# Side-chain replacements in a nanobody against ClpS

The target is the ATP-dependent Clp protease adapter protein ClpS from a Myxococcales bacterium.

Target sequence: MSTDDEHKRETDGDVLVRQKTQRPRKWRILMHNDDFTTMDFVINVLERFFRKSRAEATQLMLEVHQKGIAEVAQLTRDLAETKIAEVEAYCKLHRQPLQLSAEPL

Starting nanobody, numbered sequentially along the chain: EVQLVESGGGLVQPGGSLRLSCAASGSISSFYVMAWYRQAPGKGRELVAGIRRDGSTVYADSVKGRFTISRDNAKNTLYLQMNSLRPEDTAVYYCAFRLREAPFGAPFDYWGQGTLVTVSS

All structures and outcomes here are computational predictions, with no assay behind them.

## Histidine in place of Arg52

Q: Arg52, in the binder's CDR2, forms a salt bridge with target Asp35. Does histidine here strengthen predicted binding over the template (the best design so far, initially the starting nanobody)?

A: No, predicted binding gets weaker. Histidine only grazes target Asp35, probably because it is too short and too seldom charged to keep the bridge.

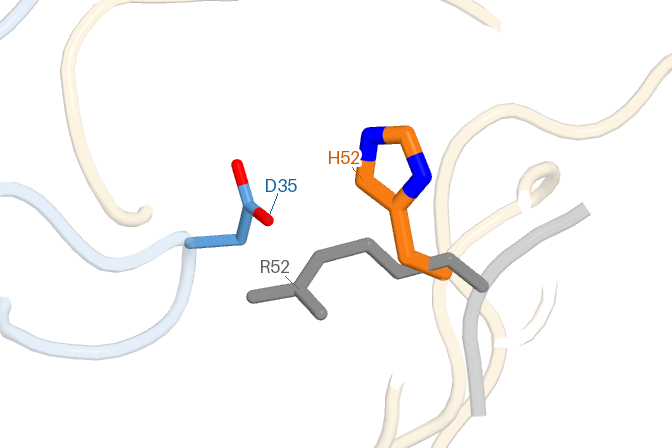
Histidine in place of Arg52 near target Asp35, with the old side chain gray, the new one orange and target residues blue. Each close-up shows one of several predicted models, with close polar atoms joined by dashes; the description keeps to bonds found in a majority of the models.

## Glutamine in place of Arg98, phenylalanine in place of Gly105

Q: In the binder's CDR3, Arg98 hydrogen-bonds to the backbone of target Asp35, and Gly105 makes a backbone-to-backbone hydrogen bond with target Thr37. Is this double mutant predicted to bind worse than the template?

A: Yes, far worse, and no reliable complex emerges. Glutamine may fall short of the target, or phenylalanine may crowd it; their effects cannot be separated.

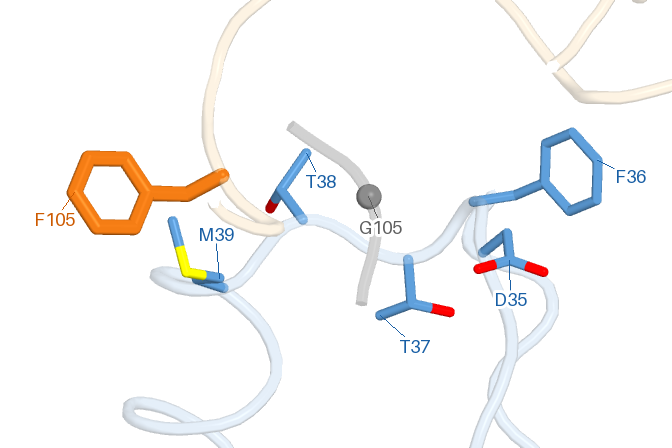
Phenylalanine in place of Gly105, overlaid on the template's pose, near target Asp35 through Met39.

## Arginine in place of Gly50, methionine in place of Gly105

Q: The binder's Gly50, in CDR2, brushes target Phe36, while Gly105 bonds to target Thr37. True or false: these replacements would boost predicted affinity.

A: False; predicted affinity drops sharply, and the binder's placement becomes uncertain. Either long side chain might need room that glycine leaves for the target.

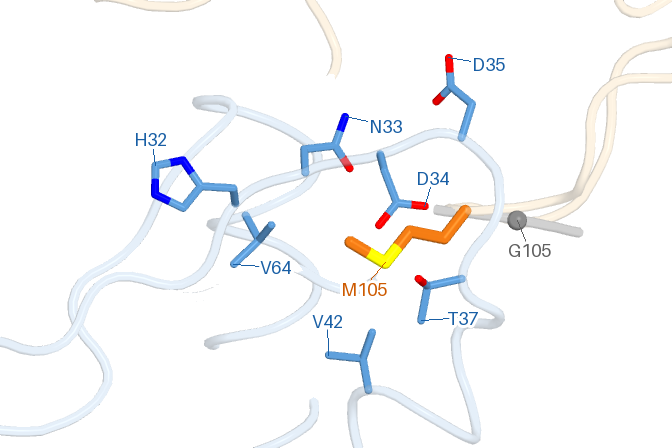
Methionine in place of Gly105, with target residues including Asp34, Asp35 and Thr37.

## Isoleucine in place of both Phe104 and Gly105

Q: Beside Gly105 and its backbone bond, the binder's Phe104 nestles among target Asn33, Asp34, Thr37, Val42, Met61, Val64 and Leu98. Would this mutant be expected to bind less well than the template?

A: Yes, much weaker binding is predicted, with no dependable pose. Isoleucine may fill the ring's pocket poorly, and adjacent branched residues could strain the loop.

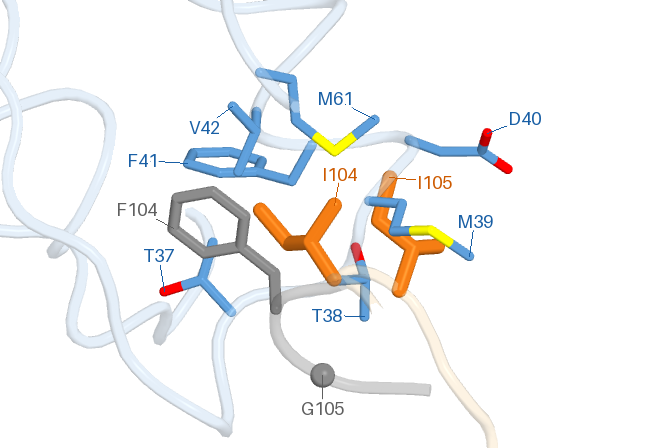
Isoleucine in place of Phe104 and Gly105, overlaid on the template's pose, near target Thr37, Met39, Val42 and Met61.

## Aspartate in place of Arg100, proline in place of Ala102

Q: In the binder's CDR3, Arg100 has no persistent target contact, and Ala102 lightly touches target Asp35 and His65. Are these replacements expected to increase affinity?

A: No; a large decrease is expected. Asp100 also stays clear of the target, Pro102 grazes only target His65, and binder Leu47 loses target Pro97. These small changes explain little; charge reversal or a stiffer loop may matter.

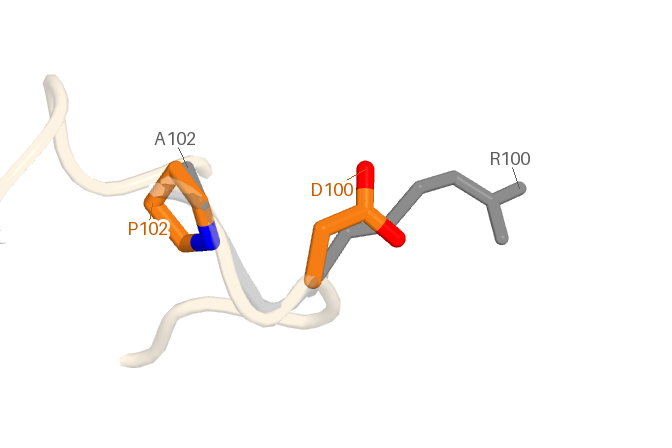
Aspartate in place of Arg100 and proline in place of Ala102, with no target residue close enough to draw.

## Tyrosine in place of Phe104

Q: The binder's Phe104 occupies the pocket lined by target Val42, Met61 and Val64. Does tyrosine leave predicted binding intact?

A: No, it impairs predicted binding. Tyrosine keeps the old contacts and adds a hydrogen bond to the backbone of target His32. That bond may not repay the cost of taking the hydroxyl away from water.

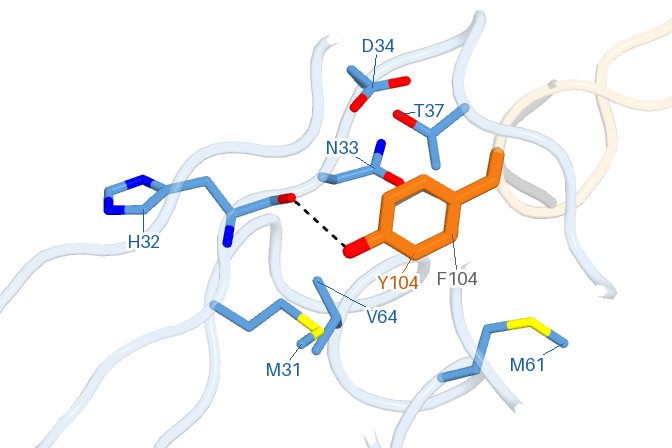
Tyrosine in place of Phe104, with target residues including His32, Met61 and Val64.

## Methionine in place of Phe108

Q: Phe108, in the binder's CDR3, rests against target Phe36. Does methionine strengthen predicted binding?

A: No, predicted binding gets weaker. Methionine makes no lasting target contact, and its flexible chain may support this spot less well than a ring.

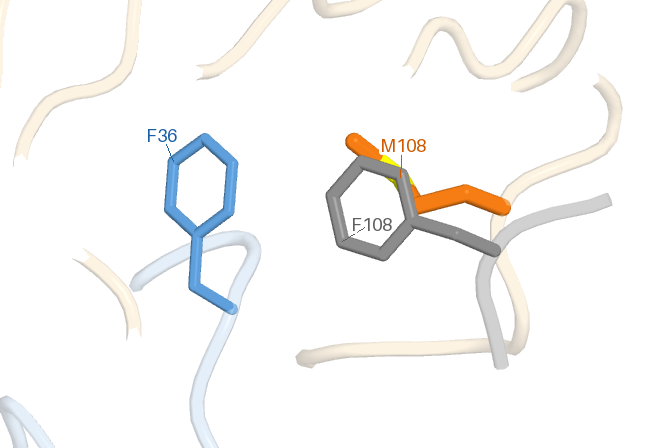
Methionine in place of Phe108, beside target Phe36.

## Valine in place of Pro103

Q: The binder's Pro103, in CDR3, lies against the target's helical Met39, Leu62 and His65. Is the valine mutant predicted to bind worse than the template?

A: No, it is predicted to be far better, and it becomes the template. Valine keeps those contacts and adds target Met61, although binder Phe104 loses target Leu98. A branched hydrophobic side chain probably suits this largely nonpolar patch, and removing proline may let the loop settle.

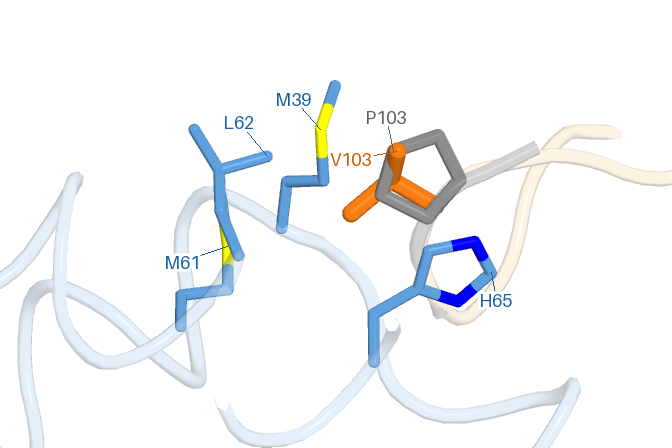
Valine in place of Pro103, with target Met39, Met61, Leu62 and His65.

## Asparagine in place of Val103, histidine in place of Phe104

Q: The binder's Val103 covers the patch around target Met39 and Leu62, and Phe104 fills the adjoining pocket. True or false: these replacements would boost predicted affinity.

A: False; predicted affinity falls steeply, and no trustworthy pose is found. Both new side chains are polar, likely a poor match for these greasy surfaces, though neither is tested alone.

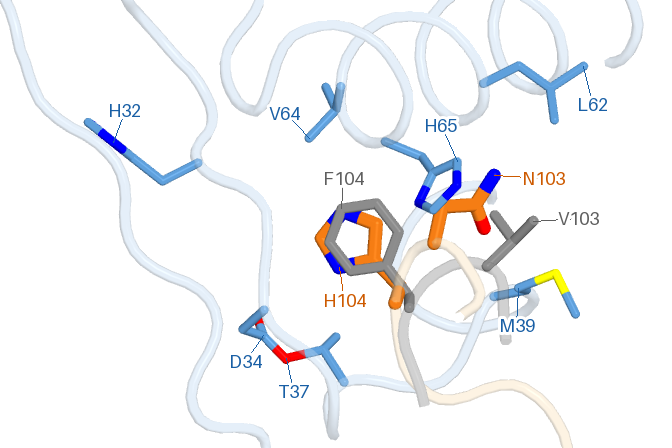
Asparagine in place of Val103 and histidine in place of Phe104, with target residues including Met39, Leu62 and Val64.

## Alanine in place of Val33

Q: Val33, in the binder's CDR1, presses against target Phe36. Would the alanine mutant be expected to bind less well than the template?

A: Yes, much weaker binding is predicted. Alanine still meets target Phe36, as binder Ala35 now does, and binder Val58 gains target Pro97. However, binder Tyr32 loses its hydrogen bond to target Asp35, suggesting that valine's bulk holds this target loop in register.

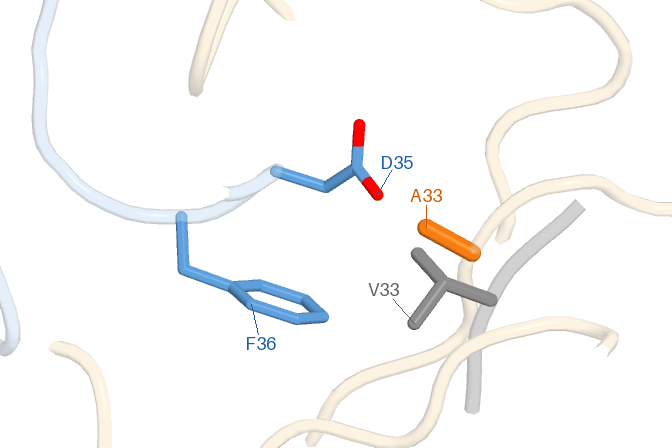
Alanine in place of Val33, with target Asp35 and Phe36.

## Alanine in place of Val58, isoleucine in place of Phe108

Q: The binder's Val58, in CDR2, and Phe108 both lean on target Phe36. Are these replacements expected to increase affinity?

A: No; little change is expected, and the template stays. Alanine only skims target Phe36, and isoleucine has no stable target contact. Both contacts may be peripheral, so their loss alone may not explain why methionine fares worse at position 108.

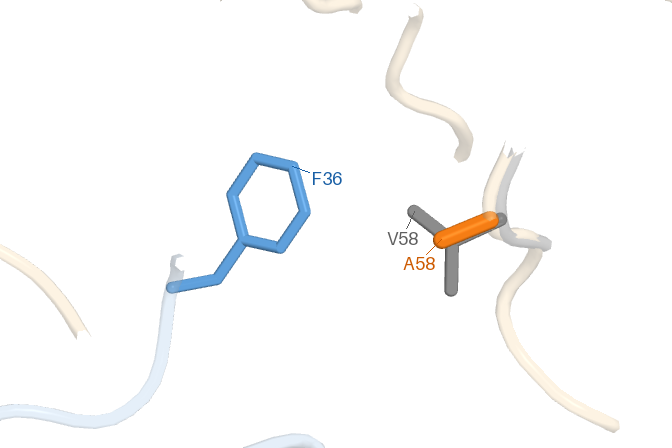
Alanine in place of Val58, beside target Phe36.

## Tyrosine in place of Phe108

Q: The template retains Phe108 against target Phe36. Does tyrosine leave predicted binding intact?

A: Yes, predicted binding is essentially untouched, and the replacement is not kept. Tyrosine makes only faint contact with target Phe36, while binder Phe104 regains target Leu98. This position seems to have some latitude.

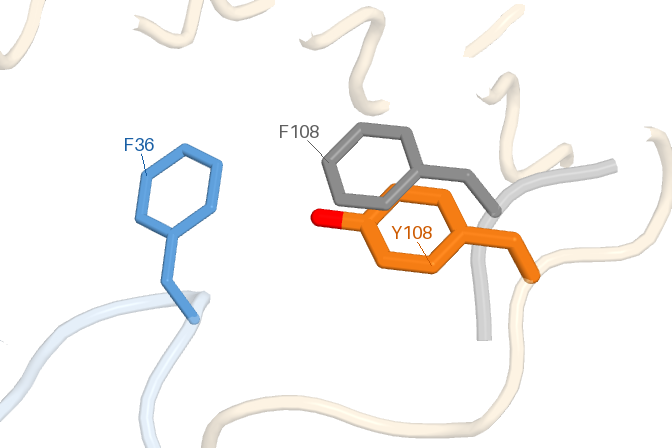
Tyrosine in place of Phe108, beside target Phe36.

## Alanine in place of Phe104

Q: The binder's Phe104 sits between the target's Asn33–Thr37 loop and its helical Val42, Met61 and Val64. Does alanine strengthen predicted binding?

A: No, predicted binding gets much weaker, with no credible docked arrangement. A methyl group presumably leaves the pocket empty, and this single replacement marks the ring as an anchor.

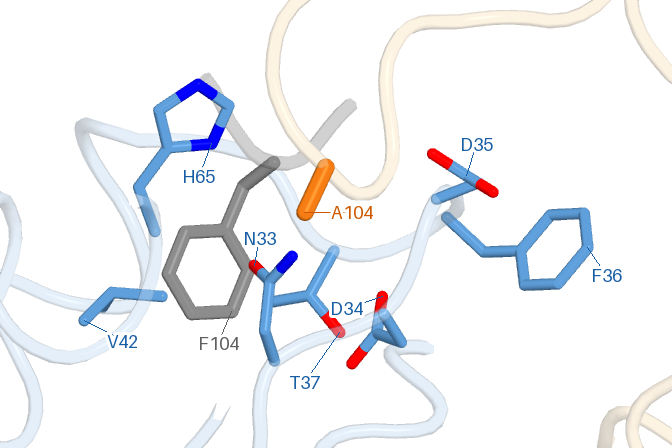
Alanine in place of Phe104, with target residues including Asn33, Thr37 and Val42.

## Tyrosine in place of Ala35, alanine in place of Gly105

Q: The binder's Ala35, in CDR1, just reaches target Phe36, and Gly105 bonds to the backbone of target Thr37. Is this mutant predicted to bind worse than the template?

A: Yes, far worse, and the pose is unresolved. Tyrosine could take the space target Phe36 needs, or even a methyl group at binder position 105 could disturb the loop.

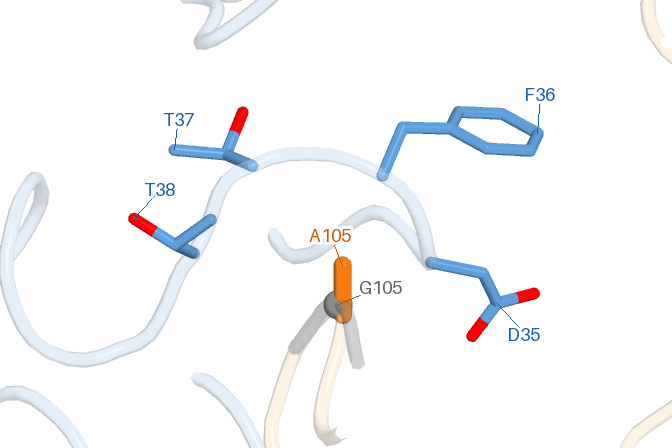
Alanine in place of Gly105, with target Asp35 through Thr38.

## Serine in place of Glu101, tryptophan in place of Phe104

Q: In the binder's CDR3, Glu101 lies against target His65, and Phe104 occupies the pocket by target Met61. True or false: these replacements would boost predicted affinity.

A: True, predicted affinity goes up, and both enter the template. Tryptophan keeps the ring's contacts, adds target Met31, His32, Met39, His65 and Leu98, and hydrogen-bonds to the backbone of target Met61. Serine makes no regular target contact, and binder Val103 loses target Met61 and Leu62. Fuller pocket filling is a plausible cause, but neither replacement is isolated.

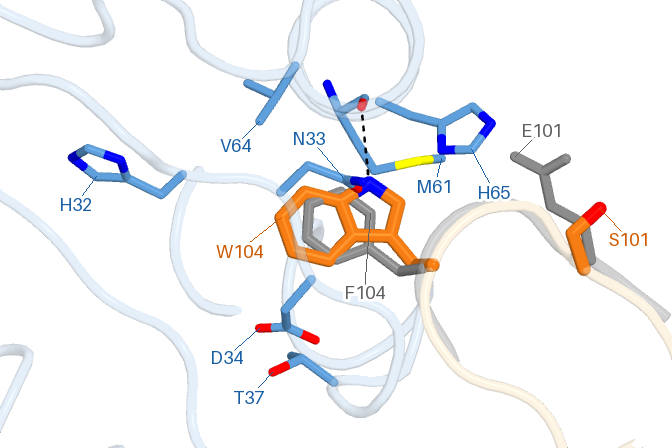
Serine in place of Glu101 and tryptophan in place of Phe104, with target residues including His32, Met61 and His65.

## Valine in place of Gly50

Q: The binder's Gly50 makes glancing contact with target Phe36. Would the valine mutant be expected to bind less well than the template?

A: Yes, much weaker binding is predicted. Valine does press against target Phe36, but in the binder's framework Glu46 loses its packing against target Arg95, and Leu47 loses target Pro97. The added bulk probably wedges the surfaces apart.

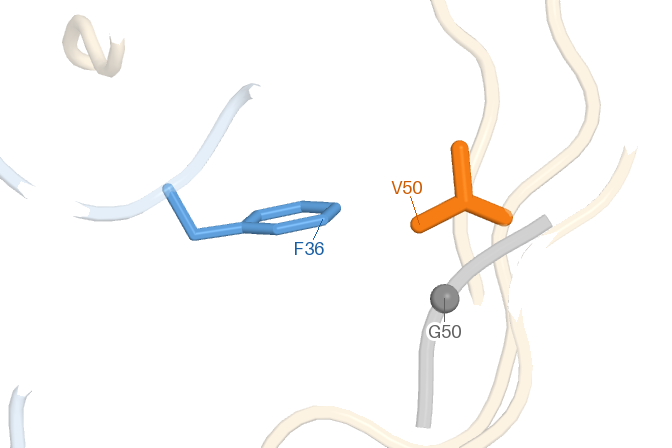
Valine in place of Gly50, beside target Phe36.

## Histidine in place of Arg52, tyrosine in place of Gly105

Q: The binder's Arg52 pairs with target Asp35, and Gly105 bonds to target Thr37. Are these replacements expected to increase affinity?

A: No; a large decrease is expected. Histidine again gives up the salt bridge, which likely accounts for part of the drop. Tyrosine keeps the backbone bond and adds target Phe36 and Thr38, so a side chain can fit here, though perhaps at a cost.

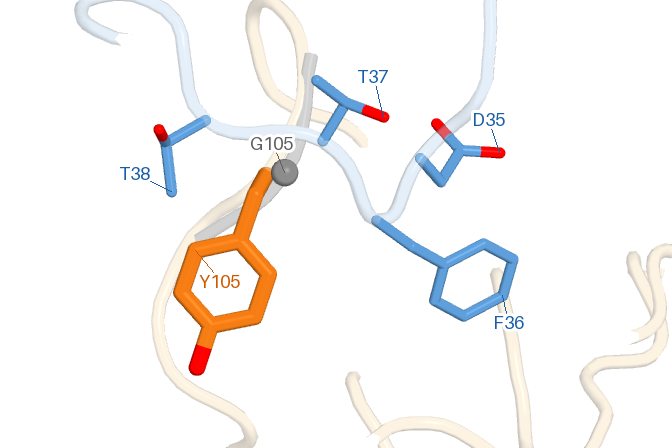
Tyrosine in place of Gly105, with target Asp35 through Thr38.

## Lysine in place of Arg52, asparagine in place of Trp104

Q: The binder's Arg52 bridges to target Asp35, while Trp104 fills the pocket and bonds to target Met61. Do these replacements leave predicted binding intact?

A: No, they severely impair predicted binding, leaving the complex ill-defined. Lysine preserves the charge, so small, polar asparagine in the pocket is the likelier cause, although the two are not separated.

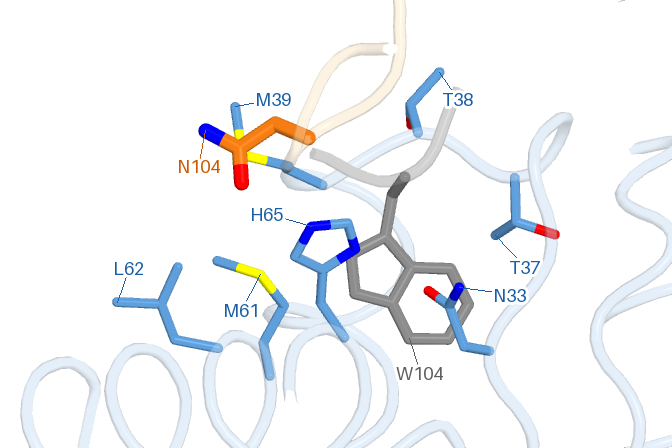
Asparagine in place of Trp104, overlaid on the template's pose, near target residues including Thr37, Met39 and Met61.

## What ClpS wants from a binder

The best design carries serine in place of Glu101, valine in place of Pro103 and tryptophan in place of Phe104. It is predicted to bind far better than the starting nanobody, with a confidently modelled interface.

Final sequence: EVQLVESGGGLVQPGGSLRLSCAASGSISSFYVMAWYRQAPGKGRELVAGIRRDGSTVYADSVKGRFTISRDNAKNTLYLQMNSLRPEDTAVYYCAFRLRSAVWGAPFDYWGQGTLVTVSS

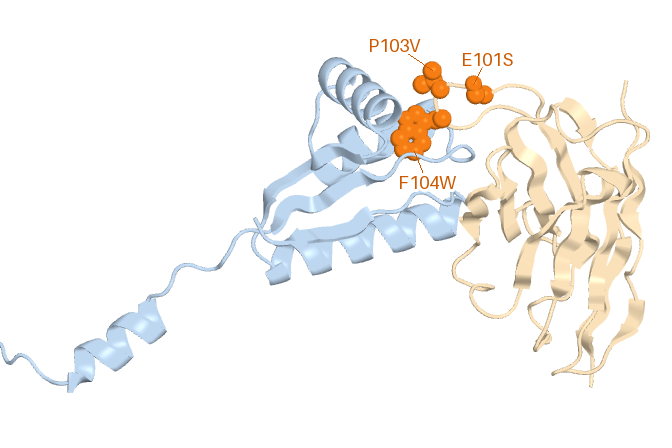
The final complex, with the target pale blue, the binder pale orange and side chains that differ from the start as orange spheres.

The predictions favor a large aromatic anchor at binder position 104, in the pocket lined by target Val42, Met61 and Val64. Tryptophan, together with Ser101, does best. Next door, they favor hydrophobic Val103 against target Met39 and His65.

Along the target's Asp35–Thr37 loop, they favor keeping the binder's polar links: Arg52, Tyr32 and Arg98 to target Asp35, and Gly105 to target Thr37. Every mutant lacking Gly105 fares far worse, though each carries another replacement.

Around target Phe36, they favor the binder's Val33 for bulk and Gly50 for space, with framework Glu46 and Leu47 meeting target Arg95 and Pro97. Binder positions 58 and 108 seem more forgiving.

The changes to avoid, on these predictions, are a small side chain or tyrosine at binder position 104, a polar pair at 103 and 104, histidine at 52, alanine at 33, bulk at 50, methionine at 108, and Asp100 combined with Pro102.